# A helical minibinder against UPF0178 protein EKK64_01225

This site asks a binder to cover exposed hydrocarbon while also satisfying the charged and polar groups around it. On the target, Val108, Leu111, Met112 and Leu115 form a nonpolar stretch of helix. Nearby, a strand presents Lys95 and Leu96, and another helix carries Asn135, Asn138 and Lys142.

The target was UPF0178 protein EKK64_01225 from Pseudomonadota, possibly a single domain of it: MKIYIDADACPKPVKEVIFNIARKATHEIVFVTNQFINLPALPNIRLLQVANTLDAADDEIVKLVENGDLVISNDIPLASQAIEKGAEVITTSGKLFTAQNIKQQLAVRDLMTHLRDNLQITSHSKPFSSQDKRNFANAIQKWLSKKQYEYSTLTQVKKFNDGHDI

The starting design was an 85-residue minibinder with three helices: SSEAEEYRLYAEVVEKVERLFEAQAENQIRELGLNEEERREAEREEEEEFDQIVEALARWFRKIKSGGEGEEDMRRLLRFLDRFL

Nothing was measured: the structures were computed, and each outcome reflects how a structure prediction model judged the variant's interface. Every variant was made from, and compared with, the best design up to that point, called the parent. Mutations always refer to the binder.

## The glutamines of helix 1

Gln28Arg was predicted to be severely damaging. In the parent, Gln28 lay against the target's Lys95 and Leu96 and hydrogen-bonded to the Leu96 backbone. The variant could not be placed reliably on the target, so its contacts are unknown. Arginine may have been too long to reach back to that backbone, and would have brought positive charge close to Lys95.

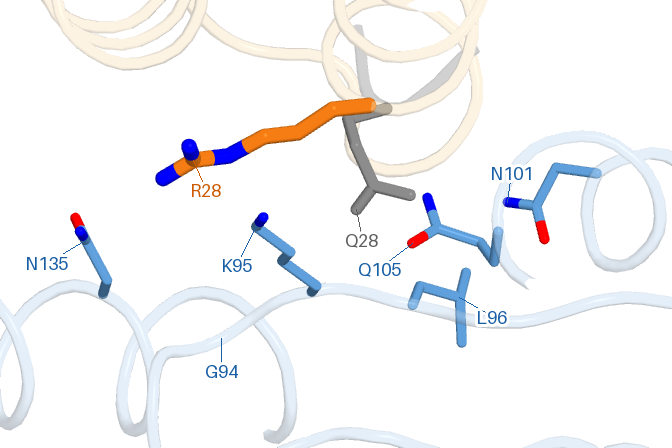
Gln28Arg near the target's Lys95 and Leu96, with the old side chain in gray, the new one in orange and target residues in blue. Each close-up shows one of several predicted models, with close polar atoms joined by dashes; the description keeps to bonds found in a majority of the models.

With Gln24His, the modelled interface deteriorated sharply. Gln24 had rested on the target's Gln105 and Val108, whereas the histidine variant had no dependable binding mode. A short, polar ring perhaps matched neither the reach of glutamine nor the partly nonpolar surface beneath it.

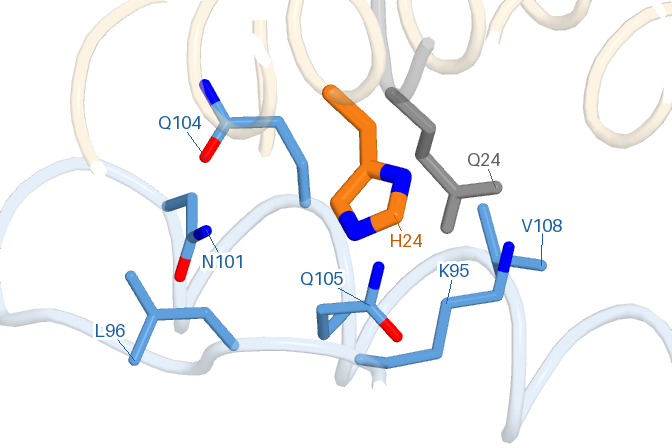
Gln24His with the target's Gln104, Gln105 and Val108.

## Helix 2 and its polar neighbours

The predicted effect of Leu57Val was negative. Both residues contacted the target's Leu115, so the contact pattern alone does not explain the loss. Valine is shorter and less comfortable in a helix, and either property could have loosened the fit.

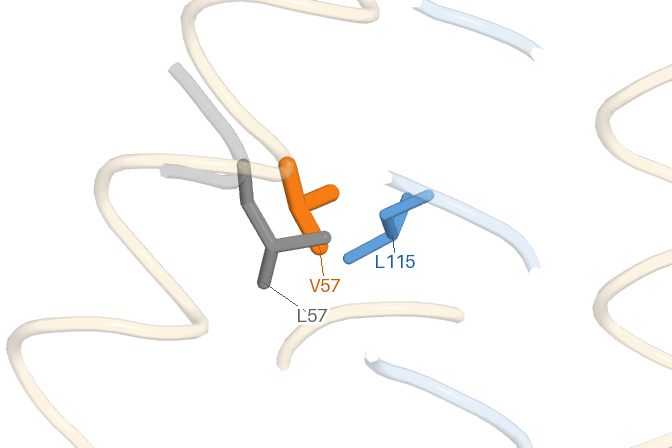
Leu57Val beside the target's Leu115.

Gln52Glu was predicted to be tolerated, with essentially no change, and was not carried forward. Glutamine had only grazed the target's Lys126, while glutamate formed a salt bridge with it. An exposed ion pair often gains little, because both partners already interact well with water.

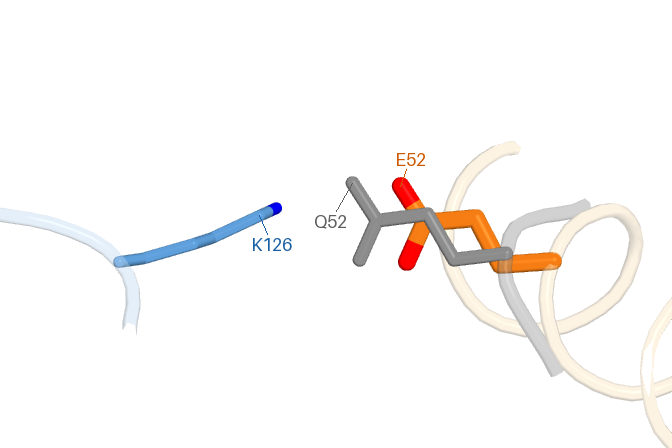
Gln52Glu beside the target's Lys126.

Gln28Arg + Glu46Lys had a strongly negative predicted effect. The pair replaced both the glutamine bonded to the target's Leu96 backbone and a glutamate paired with its Lys95, and no credible complex emerged. Added positive charge around Lys95 was a plausible cause. However, Gln28Arg had been severely damaging alone, so the result said little about Glu46Lys.

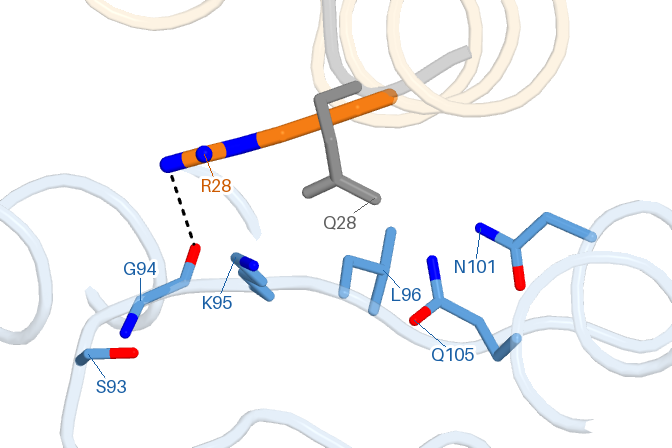
The Gln28Arg mutation of this pair, near the target's Gly94, Lys95 and Leu96.

The modelled interface improved with Trp60Tyr, and this variant became the parent. Tryptophan had covered the target's Leu115, Asn118 and Leu119. Tyrosine kept Leu115 and Asn118, gave up Leu119 and added a hydrogen bond to His114; elsewhere, binder Val17 lost contact with the target's Leu111. An aromatic ring tipped with a hydroxyl appeared to suit this boundary between nonpolar and polar surface.

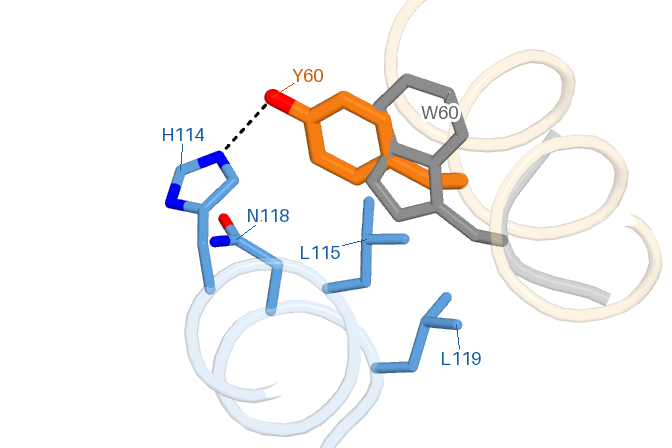
Trp60Tyr among the target's His114, Leu115, Asn118 and Leu119.

Glu45Arg + Glu46Val was predicted to be advantageous, and both mutations joined Tyr60 in the parent. Glu45 had hydrogen-bonded to the target's Asn135. Arg45 lay against that residue and donated hydrogen bonds to Ser93, including its backbone. Val46 gave up the salt bridge to Lys95 and made no consistent target contact. Meanwhile, binder Glu41 gained packing and a hydrogen bond with Asn135, and Glu38 settled against Asn138.

The long arginine may have anchored this polar region, but neither mutation was tested alone, so the credit belongs to the pair. The salt bridge from position 46 was dispensable, at least in this combination.

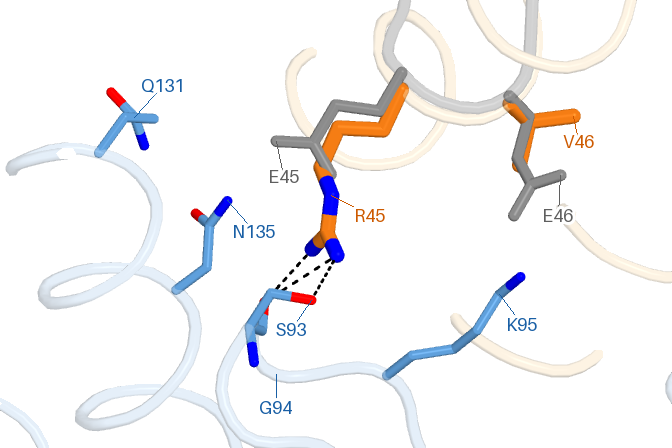
Glu45Arg + Glu46Val near the target's Ser93, Lys95 and Asn135.

## Around the rim of the site

Glu31Phe + Leu32Met was predicted to be highly damaging. Glu31 had touched the target's Leu96 and Thr98 and held Lys146 through a salt bridge and a backbone hydrogen bond, despite sitting near the like-charged Glu88. Leu32 had nestled among Leu96, Ala139 and Lys142. The variant's placement was too uncertain to interpret. Losing the ion pair or reshaping the leucine's packing could each have been responsible.

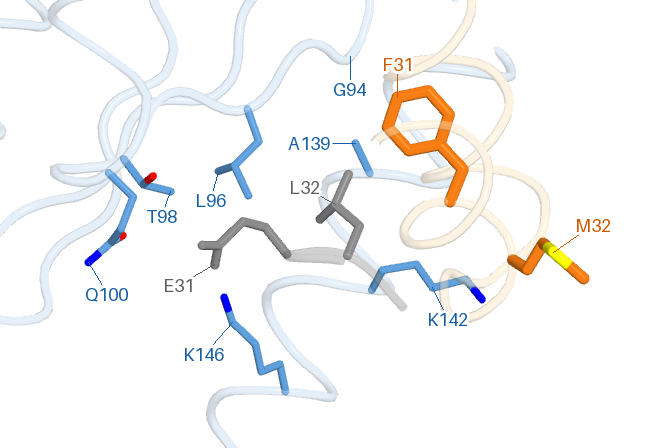
Glu31Phe + Leu32Met laid onto the parent's pose, near the target's Leu96, Ala139, Lys142 and Lys146.

Phe84Met caused the modelled interface to deteriorate. At the end of helix 3, methionine touched the same target residues as phenylalanine, Lys103 and Ala107, and binder Arg83 even gained a backbone hydrogen bond to Lys103. The contacts therefore offer no clear explanation, although a rigid, flat ring may cover this surface better than a flexible chain.

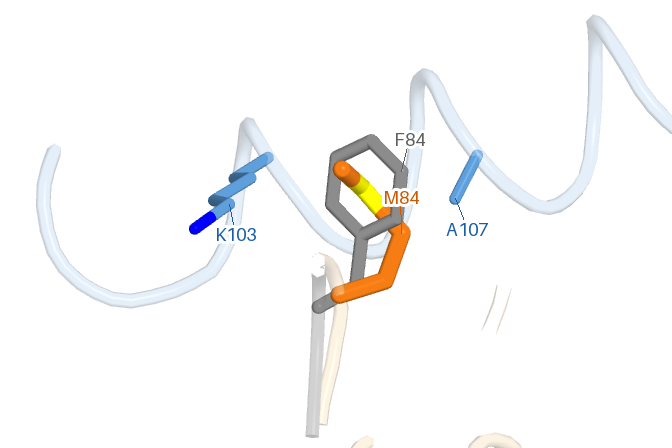
Phe84Met against the target's Lys103 and Ala107.

For Gln24Arg + Leu81Trp, the predicted effect was strongly negative. In this parent, Gln24 packed against and hydrogen-bonded to the target's Gln105, while Leu81 only brushed Leu111. No trustworthy arrangement was found for the variant. Arginine might have been repelled by the target's Lys95, or tryptophan might have crowded the binder's own helices; the two possibilities could not be separated.

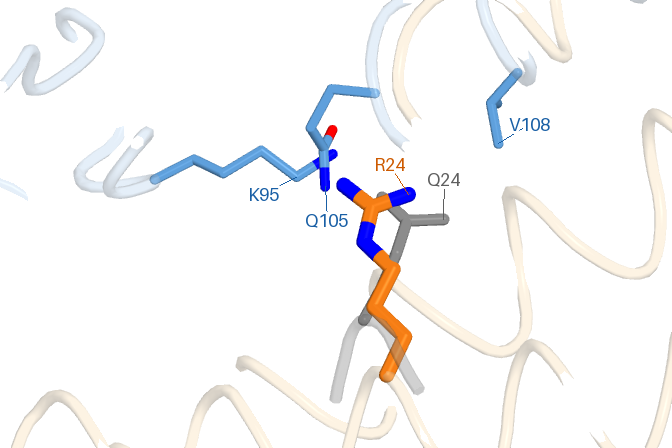
The Gln24Arg mutation of this pair, laid onto the parent's pose near the target's Lys95, Gln105 and Val108.

## Helix 2 opposite His114, Leu115 and Lys126

Ala56Val + Tyr60Asn led to a steep deterioration of the modelled interface. Both original residues had packed against the target's Leu115, and Tyr60 also engaged His114 and Asn118. The variant lacked a convincing docked structure. Asparagine offers neither the surface nor the reach of tyrosine, and valine adds bulk beside the backbone, so either mutation could have disturbed the fit.

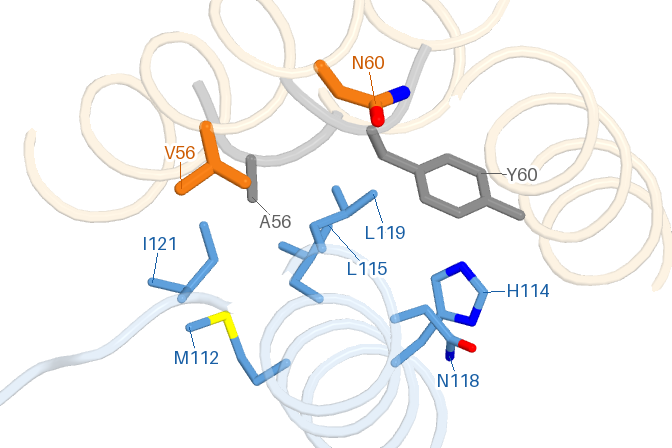
Ala56Val + Tyr60Asn near the target's His114, Leu115 and Asn118.

Glu48His was predicted to be damaging. The salt bridge from Glu48 to the target's Lys126 gave way to a glancing contact, and the distant backbone hydrogen bond between binder Gly33 and target Lys142 disappeared. A mostly neutral histidine probably could not replace the carboxylate. Removing this existing ion pair was thus costly, although adding another to the same lysine from position 52 had brought no gain.

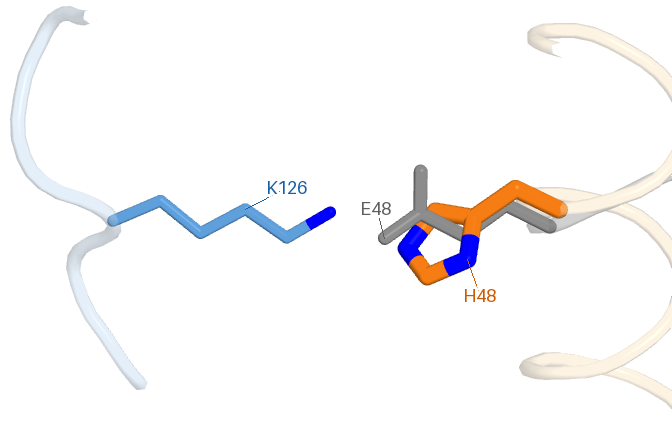
Glu48His beside the target's Lys126.

Tyr60His had a large negative predicted effect. Histidine touched the target's Leu115, Asn118 and Leu119, and binder Val17 regained Leu111, but the hydrogen bond to His114 was lost. These contacts resembled those of the original tryptophan, which had also lacked that bond, so the bond is unlikely to be the whole explanation. The smaller, more polar ring probably also covered Leu115 less effectively.

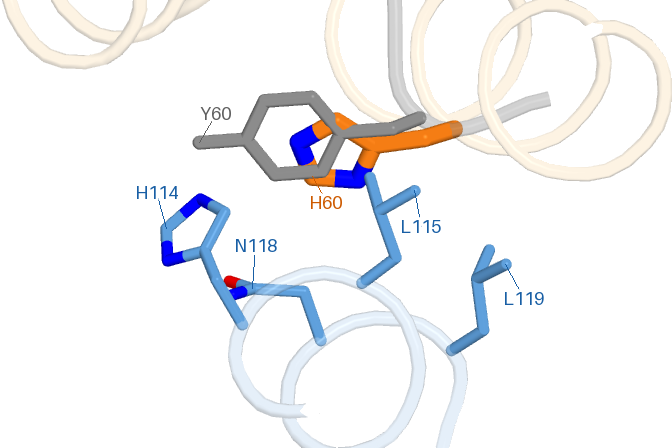
Tyr60His among the target's His114, Leu115, Asn118 and Leu119.

## Helix 1, the adjoining loop and helix 2

Gln24Phe was predicted to be advantageous and was carried into the parent. Phenylalanine surrendered the hydrogen bond to the target's Gln105 but still packed against it, and extended to Lys95, Phe97 and Asn101. The ring seemed to fill a recess between the target's strand and helix. Given the histidine result, the benefit probably depended on a larger, nonpolar surface rather than on aromaticity alone.

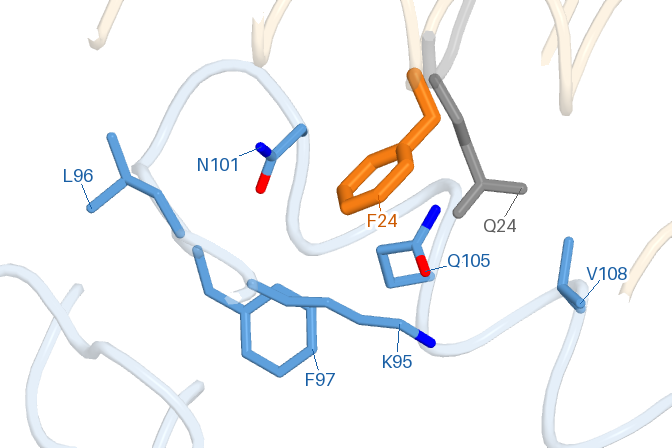
Gln24Phe among the target's Lys95, Phe97, Asn101 and Gln105.

With Asn35Leu, the modelled interface deteriorated greatly. Asn35, in the loop between helices 1 and 2, had made only marginal contact with the target's Lys142, yet the variant could not be positioned with confidence. Direct contacts do not account for this. Asparagine often stabilizes turns and caps helices, so leucine may have disrupted the binder's own geometry.

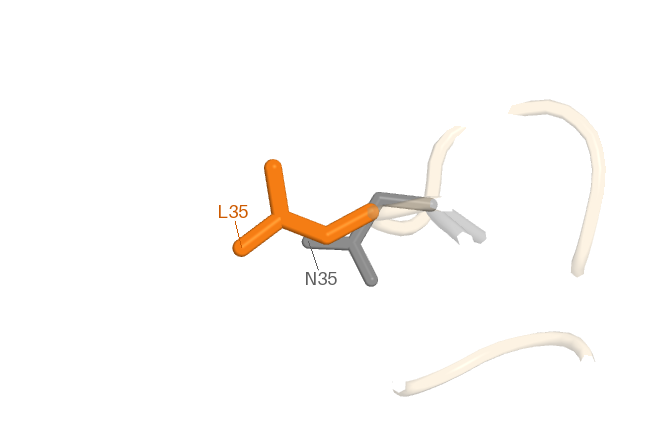
Asn35Leu laid onto the parent's pose, with no target residue close enough to be drawn.

Ala56Leu + Arg59Leu was predicted to be very damaging. Leu56 kept alanine's contact with the target's Leu115 and reached Arg116, while Leu59 kept arginine's contact with Leu119 but lost Ile121. Changes spread across the interface. Binder Phe24 left Lys95, Glu38 stopped packing against Asn138, and Asn27 exchanged its hydrogen bond to Asn101 for one to the Gln100 backbone. Binder Lys63 and Phe80 gained contacts with Leu119 and Asp110, respectively. Extra bulk at position 56 may have shifted the whole binder, though the effect of Arg59Leu was not separated from it.

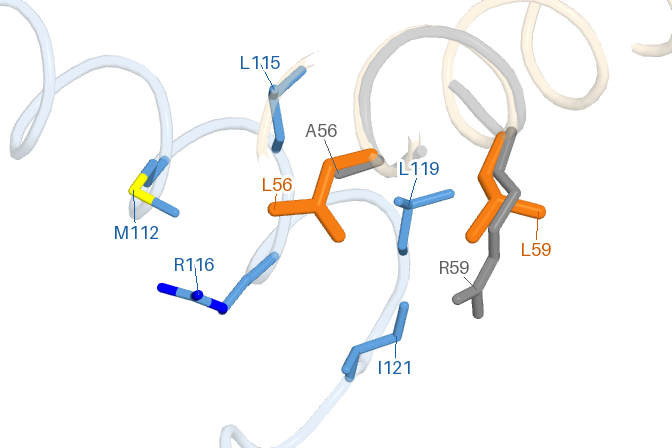
Ala56Leu + Arg59Leu near the target's Leu115, Arg116, Leu119 and Ile121.

## What the target wants from a binder

The best design overall carried Gln24Phe + Glu45Arg + Glu46Val + Trp60Tyr. Its modelled interface was confident and much improved over the start.

Its sequence was: SSEAEEYRLYAEVVEKVERLFEAFAENQIRELGLNEEERREAERRVEEEFDQIVEALARYFRKIKSGGEGEEDMRRLLRFLDRFL

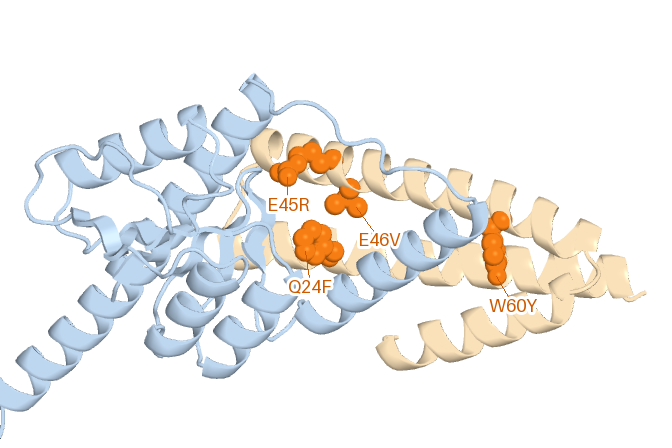
The whole final complex, with the target in pale blue, the binder in pale orange and the side chains that differ from the start as orange spheres.

The predictions favored substantial aromatic side chains at three binder positions: Phe24 beside the target's Phe97, Tyr60 over Leu115 with a hydrogen bond to His114, and Phe84 on Lys103 and Ala107. Leucine was preferred to valine at position 57. Leu20, Phe21, Ile53 and Phe80 completed the nonpolar face, although they were never varied.

On the polar side, the predictions favored Gln28 against the target's Leu96 backbone, an acidic residue at 48 for Lys126, and Arg45 reaching Ser93, supported only in combination with Val46. They also favored keeping Asn35 in the loop. Glu31, Leu32, Ala56 and Arg59 seemed worth retaining, but that evidence came entirely from paired mutations.

The predictions argued against arginine at 28, histidine at 24, 48 or 60, and, less certainly, larger side chains at 56. Added contacts alone were a poor guide: the variants that fared best in the models combined nonpolar packing with hydrogen bond partners long enough to reach the target's polar groups.